Designing a minibinder against the ThiamineS protein

This site on the ThiamineS protein from Pseudomonadota poses a mixed chemical problem. Nonpolar side chains lie exposed on its strands, with prolines and several arginines around them, so a binder has to cover a greasy surface while also accommodating positive charge. All the structures and binding outcomes here come from a structure prediction model, not from measurement.

Target sequence: MRKKGNSMQQLTVIVPPSIRPYVGGQSRITVEAQTVREALGAMSAKSAQLKEHLFDTKGEINRFVRIFVNGRPVPLGSRGDEAVENGAEIAVVLALAGG

Starting binder, 84 residues: SEMLRIFLAAVRYYFGGSDDEDKIEKLAERLKRNPNDTATEEEFRRLLRKIASKNKPDDDDGEDDAAFLFGAFDEVVEEIRESR

Predicted starting complex, target first:
């Protein structure tokens, strides 16, 4: 059944310096997405290297990536599939995993 | 600074509040004035080791939180250097 949602929702991704080169040096990116996973997928859609930094080979968010939504951390081990509100700020931080 | 704001939120959430926030902000201010001040950067890292150590005994997730804290700090330093 059709449940593919409204794609007009916009989220802001706060990009840490370590991965800004993959997004043209931008510190903030607006994407159409309904979840954290979708936002990270949209941000990395044109860069396989960025995608490999954000997602593991199973398509789950890498464990060295930490996510805040509107200043509240997403729990460790989260798949990032929970819906977030329109206009949410998603901050991405890479743990000390040595790039 | 975006990364400093996020870093402070992380310290509050994962490490028990604001005991060290004033020190963190002062150290960040010194780094902003002199981004290559390695003495200040080392003092900052020493503070982070203290924060991670004193909040570690409560659960096994403490090691992951410490790694995150240092990674988040690295992003703060990089942002400061970029904004010169």
């Amino acid at each position: 059944m059709r449940k593919k949602g409204n794609s007009m929702q916009q989220l802001t991704v706060i990009v840490p310096p370590s991965i800004r080169p993959y997004v043209g040096g931008q510190s903030r990116i607006t994407v159409e997405a309904q979840t954290v996973r979708e936002a990270l997928g949209a941000m990395s859609a044109k860069s396989a290297q960025l995608k490999e930094h954000l997602f593991d080979t199973k398509g789950e968010i890498n464990r060295f990536v930490r996510i805040f939504v509107n200043g509240r951390p997403v729990p460790l081990g989260s798949r990032g599939d929970e819906a977030v509100e329109n206009g949410a700020e998603i901050a991405v931080v890479l743990a000390l995993a040595g790039g | 600074s975006e990364m400093l704001r996020i870093f402070l939120a992380a310290v509050r959430y994962y490490f028990g509040g604001s005991d060290d926030e004033d020190k963190i902000e002062k150290l960040a201010e010194r780094l902003k004035r002199n981004p290559n001040d390695t003495a200040t950067e080392e003092e900052f890292r020493r503070l982070l080791r203290k924060i991670a150590s004193k909040n570690k005994p409560d659960d096994d997730d403490g090691e992951d939180d410490a790694a995150f804290l240092f990674g988040a700090f690295d992003e703060v330093v990089e942002e400061i250097r970029e904004s010169r």

The binder meets the target with helices 1 and 4. On helix 1, I6 rests against target I14, F68 and A91, and E2 pairs with target R28. On helix 4, the binder's own F68 lies against target R66, F68, V93 and A95, while E75, E78, E79 and E82 face the target stretch from P16 to R20. Swaps always refer to binder residues. Each round starts from the best design so far, and its swaps are kept only if they improve on it.

Round 1 is E2D/A10R/F68D. Binder E2 touches target I14 and pairs with R28, binder A10 touches target F68, and binder F68 covers target R66, F68, V93 and A95. Computed binding goes down, and the variant cannot be placed reliably. Putting charges at two nonpolar contacts is a likely cause, though the shorter acid at position 2 may contribute.

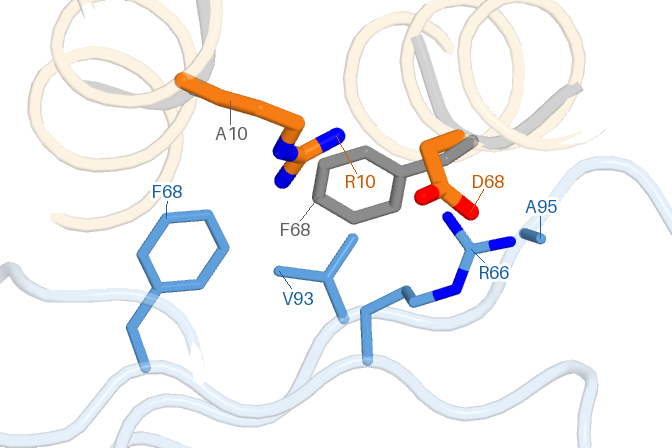
F68D and A10R laid onto the earlier pose, with old side chains gray, new ones orange, and target R66, F68, V93 and A95 blue. Dashes in these pictures mark polar contacts in a single prediction; only those that persist from model to model count as bonds in the text.

Round 2 tries I6R/E78D, where I6 sits on target I14, F68 and A91 and E78 leans on target P17. Predicted affinity decreases sharply, with no trustworthy pose. Arginine probably suits that nonpolar patch poorly, especially with target R28 nearby, but its effect is not separated from that of E78D.

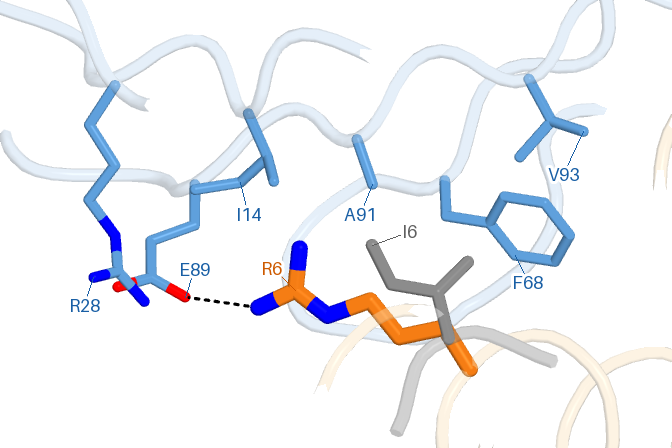
I6R beside target I14, R28, F68 and A91.

Round 3 makes F68V/E78T/E79R. The binder's ring covers the patch around target V93, E78 touches target P17, and E79 forms a salt bridge with target R20. Computed binding goes far down, and the docking becomes uncertain. Valine may be too short to replace the ring, and the new arginine would be expected to repel target R20.

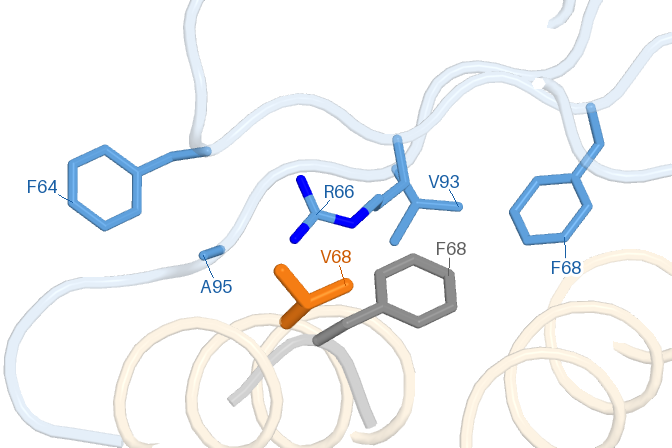
F68V with target F64, R66, F68, V93 and A95.

In round 4, A9I/G71Y/A72E replaces three small residues. A9 grazes target F68 and G71, binder G71 skims target L94 to L96, and A72 just reaches target V93 and L94. Predicted affinity decreases greatly, leaving no dependable pose. Light contact need not mean spare room, and these residues may be what lets the helices lie close to the target.

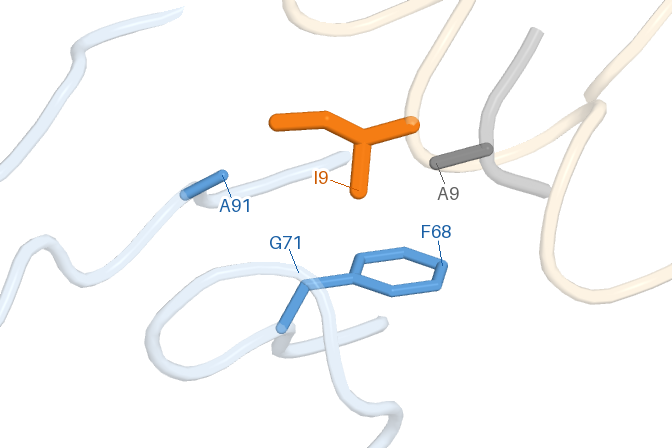
A9I near target F68, G71 and A91.

Round 5 is D65L/E75R/E82R. D65 lightly touches target R66 and L76, and E82 pairs with target R20. E75 rests on target P16 and P17 and hydrogen bonds to S18, including its backbone. Computed binding goes down steeply, and no clear binding mode emerges. Reversing the two charges plausibly sacrifices those hydrogen bonds and turns attraction to target R20 into repulsion.

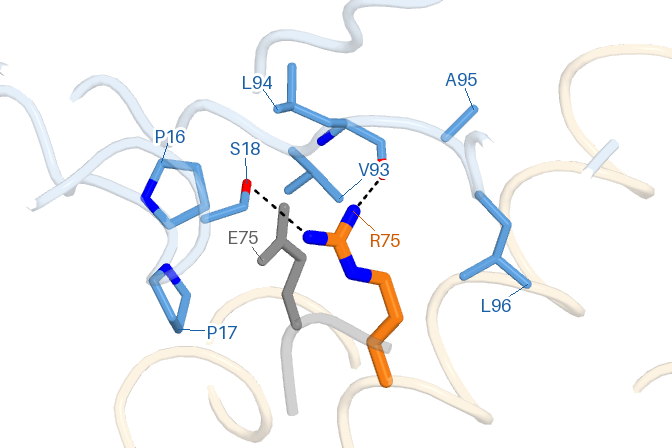
E75R with target P16, P17, S18 and V93 to L96.

Round 6 tests S1M/M3Q. S1 has no lasting target contact, while M3 lies against target P16 and P17. Predicted affinity increases greatly, making this the best design so far. Q3 keeps the contact with target P17, and binder Y14 now reaches target R66 and F68. Binder F68 gains target F64, although both it and binder I6 leave target F68. Glutamine may suit a partly exposed edge and let the binder settle differently, but neither swap can be credited alone.

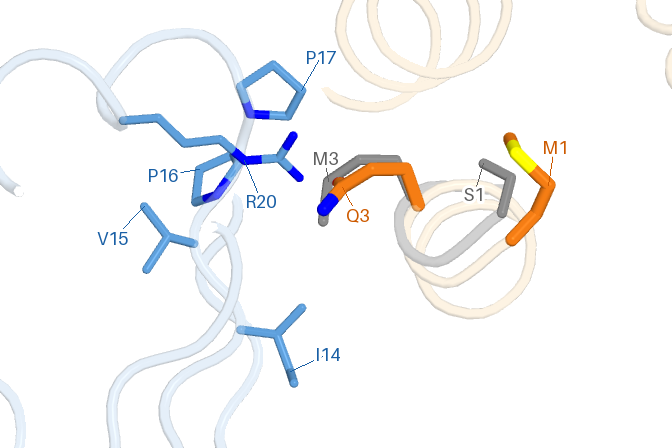
M3Q and S1M, shown with target I14 to P17 and R20.

Round 7 brings Y14E/G71W. Y14 lies on target R66 and F68, and binder G71 skims target L94 to L96. Computed binding goes down heavily, without a reliable pose. Losing the tyrosine ring may cost packing, and tryptophan may crowd position 71, as suspected for tyrosine in round 4.

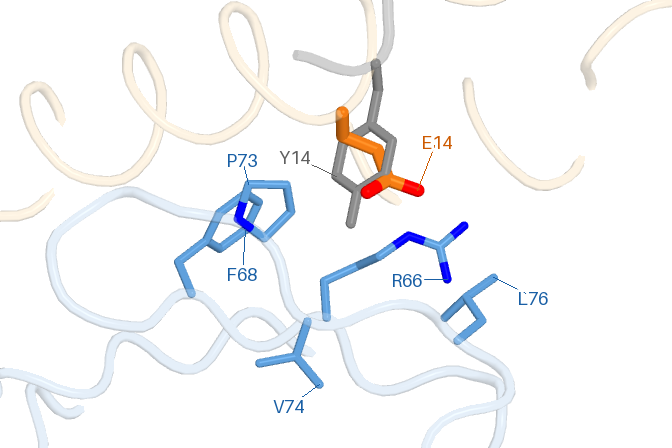
Y14E near target R66, F68 and P73.

Round 8 combines Y14V/D64E/F68Y. Y14 touches target R66 and F68, D64 grazes target R66, and binder F68 spans target F64 to R66 and V93 to A95. Predicted affinity decreases by a wide margin. E64 gains a salt bridge to target R63, and Y68 hydrogen bonds to that arginine's backbone. However, Y68 leaves target V93 and L94, V14 only brushes target R66, and E75 loses its packing against target S18. The new polar contacts apparently cannot repay the lost packing.

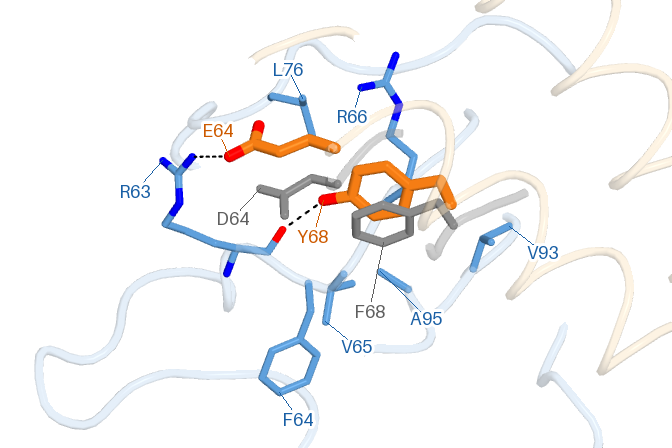
F68Y and D64E with target R63 to R66, L76, V93 and A95.

Round 9 is E25R/T40I/D64E. E25 and T40, on helices 2 and 3, have no persistent target contact, and D64 grazes target R66. Computed binding goes up, and all three swaps carry forward. R25 and I40 remain off the interface and E64 still only grazes target R66, so the contacts do not explain the gain. It does suggest that D64E is not the main problem in round 8.

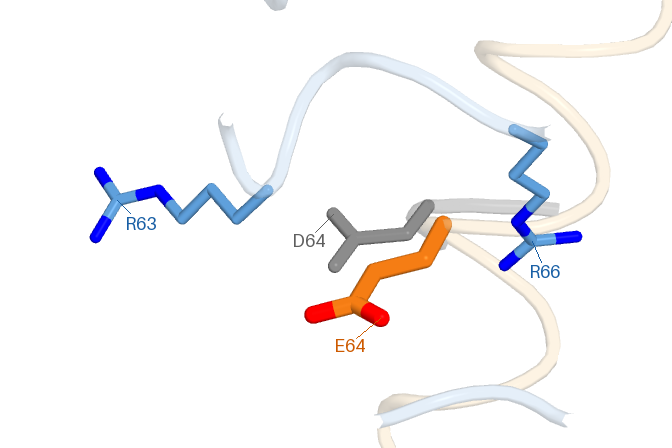
D64E beside target R63 and R66.

Round 10 makes A9G/E79L/E82K. A9 now rests on target F68, and both glutamates pair with target R20. There is a large decrease in predicted affinity, and the pose is unresolved. Neither leucine nor lysine can form a salt bridge with arginine, and glycine may also loosen helix 1.

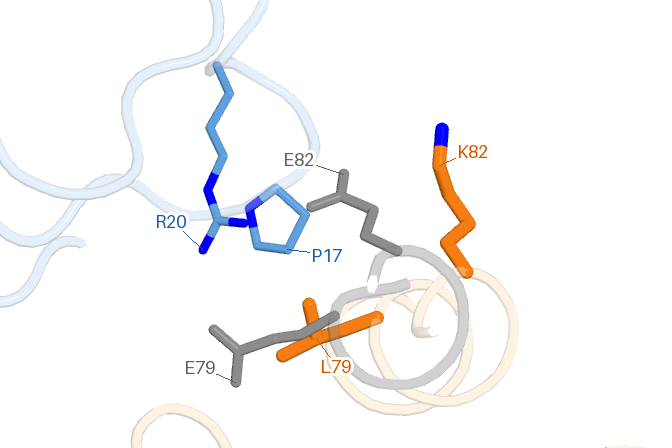
E79L and E82K with target P17 and R20.

Round 11 tries E2Q/D65T/F70N. E2 touches target I14 and pairs with R28, D65 now pairs with target R66, and F70 lies against target L96. Computed binding goes far down, with no convincing placement. Neutralizing two acids and removing a nonpolar contact could each contribute.

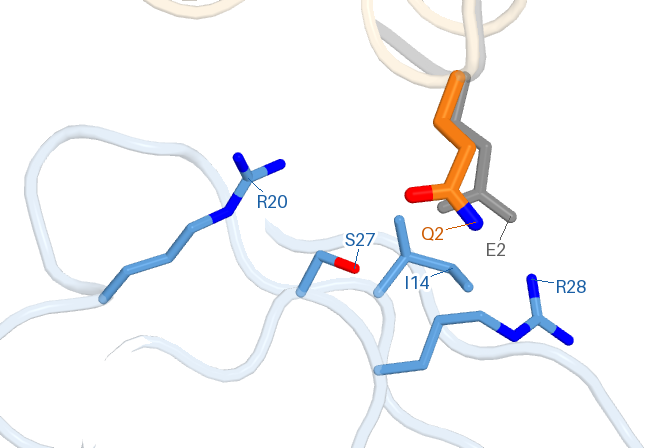
E2Q near target I14, R20, S27 and R28.

Round 12 is F68L/E79D. Binder F68 spans target F64 to R66 and V93 to A95, and E79 pairs with target R20. Predicted affinity decreases. L68 keeps only target R66 and V93, while D79 retains the salt bridge and adds contact with target P17. Either leucine's smaller footprint or the shorter acid's geometry could be responsible.

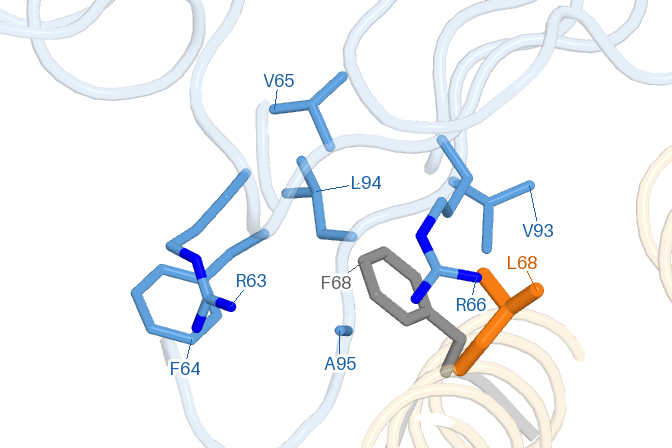
F68L with target R63 to R66 and V93 to A95.

Round 13 tests I6V/F68L/G71S. I6 touches target I14 and A91, binder F68 has the same broad footprint, and binder G71 skims target L94 to L96. Computed binding goes up, and this becomes the best design so far. V6 touches target F68 and A91, L68 touches target R66, F68 and V93, and S71 hydrogen bonds to the backbone of target L96. Binder E64 also gains a salt bridge with target R63 and a backbone hydrogen bond to target R66.

Serine seems small enough to fit while offering a hydroxyl to the target's main chain, and the trimmed side chains at 6 and 68 may let both helices settle around target F68. Since F68L appears in both a loss and a gain, its value probably depends on the accompanying swaps.

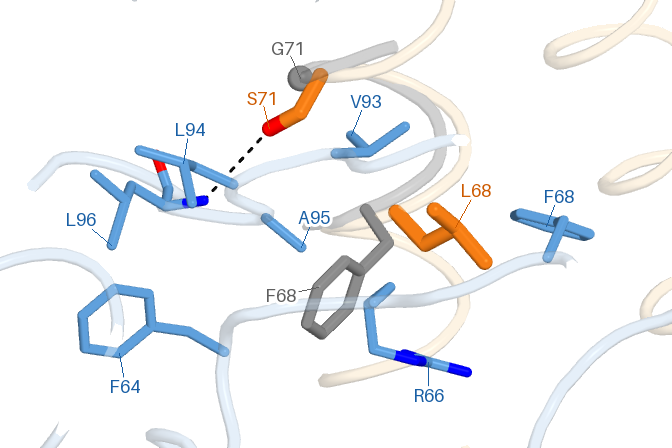
F68L and G71S with target R66, F68 and V93 to L96.

Round 14 brings A10F/D61E/E79D. A10 lightly touches target F68, D61 grazes target R63 and L76, and E79 pairs with target R20. Predicted affinity decreases. F10 reaches target F68 and V93, E61 meets target L76, and D79 keeps its salt bridge, but binder V6 loses target F68 and Y13 loses target R72. The added ring may displace its neighbors. E79D has now appeared in two losses, though never alone.

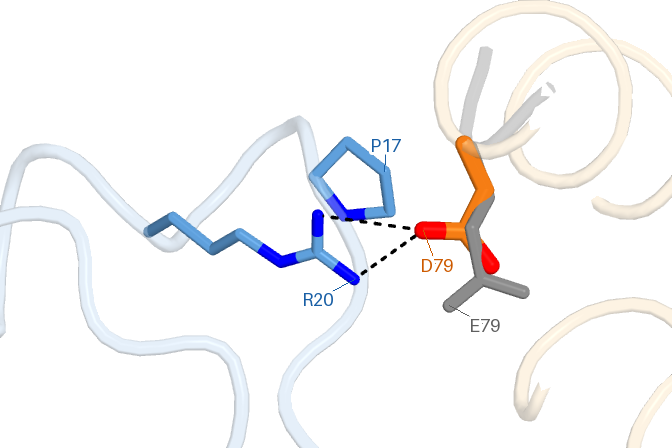
E79D beside target P17 and R20.

Round 15 is A9L/E78L, where A9 rests on target F68 and E78 on target P17. Computed binding goes down. Both leucines keep those contacts, with L9 adding target G71 and L78 adding target S18. The binder's Y13 and Y14 change partners, however, and V6 again loses target F68. Extra bulk on helix 1 may disturb the existing fit, and the lost negative charge may matter too.

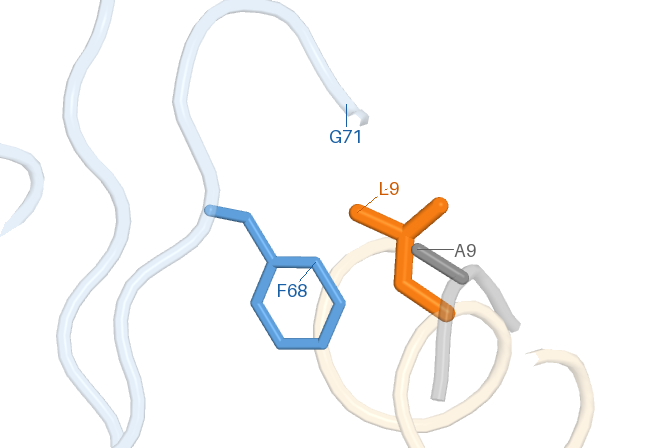
A9L with target F68 and G71.

Round 16 makes L68V/E75I/E78R. L68 touches target R66, F68 and V93, E75 lies along target P16 to S18 and hydrogen bonds to the serine, and E78 touches target P17. Predicted affinity decreases sharply, and the model settles on no reliable arrangement. Isoleucine cannot make glutamate's side-chain hydrogen bonds, arginine adds charge near target R20, and valine may again lack reach.

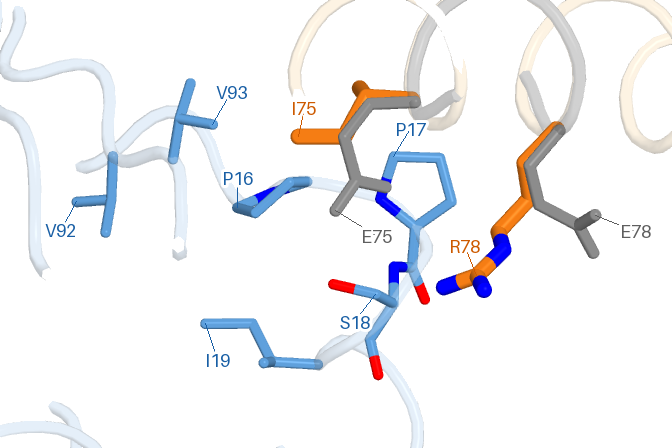
E75I and E78R laid onto the earlier pose, with target P16 to I19, V92 and V93.

Round 17 tries D22R/S53A, on helices 2 and 3, where neither residue makes steady contact with the target. Computed binding goes down a long way. The replacements also stay off the interface. Binder A10 gains target F68 as V6 loses it, and E64 loses its packing with target R63 and its backbone hydrogen bond to target R66. An indirect effect on the helical bundle is possible, but the contacts give no clear cause.

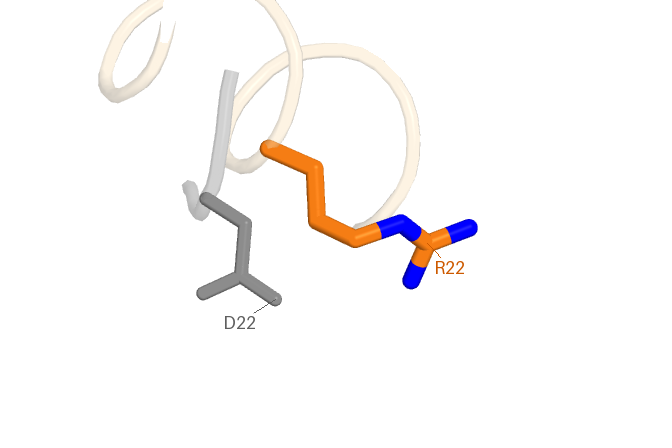
D22R, with no target residue close enough to be drawn.

Round 18 is D61E/D65L. D61 grazes target R63 and L76, and D65 forms a salt bridge with target R66. Predicted affinity decreases greatly. E61 only brushes target L76 and L65 only brushes target R66, while binder V6, Y13 and Y14 lose target F68, R72 and P73, respectively. The missing salt bridge is a plausible cause, since rounds 5 and 11 also remove this acid, although D61E is part of an earlier loss as well.

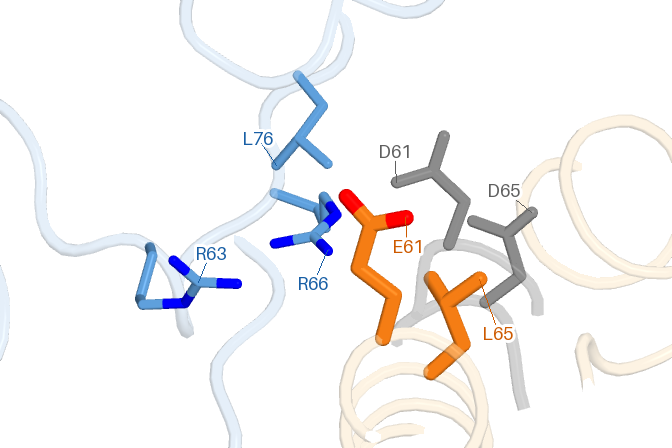
D65L and D61E with target R63, R66 and L76.

The best design overall comes from round 13 and carries S1M/M3Q/I6V/E25R/T40I/D64E/F68L/G71S. Its predicted affinity is far higher than the starting design's, and its interface is modelled with confidence.

Final sequence: MEQLRVFLAAVRYYFGGSDDEDKIRKLAERLKRNPNDTAIEEEFRRLLRKIASKNKPDDDDGEEDAALLFSAFDEVVEEIRESR

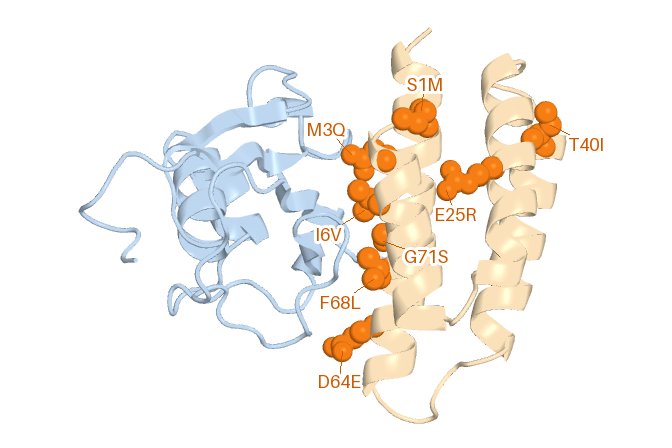
The whole final complex, with the target pale blue, the binder pale orange, and side chains that differ from the start as orange spheres.

For this target, the predictions favor a nonpolar center built from modestly sized side chains. Binder V6, A9, L68 and A72 cover target F68, A91 and V93, with the rings of binder Y13 and Y14 alongside at target P73. Position 68 accommodates leucine or phenylalanine, depending on context, whereas variants with valine, aspartate or tyrosine fare worse. Position 71 is best kept small, with serine able to bond to the backbone of target L96, and glutamine at position 3 fits beside target P16 and P17.

Around that center, the predictions favor acids: binder E2 for target R28, E64 for target R63, D65 for target R66, and E79 and E82 for target R20. Binder E75 supplies hydrogen bonds to target S18, and E78 rests on target P17. The results argue against neutralizing or reversing these charges, placing charge in the center, removing the ring at 14, or adding bulky residues at 9, 10 and 71. Every round changes several residues, so these preferences are inferences, and even positions away from the interface should not be assumed free to change.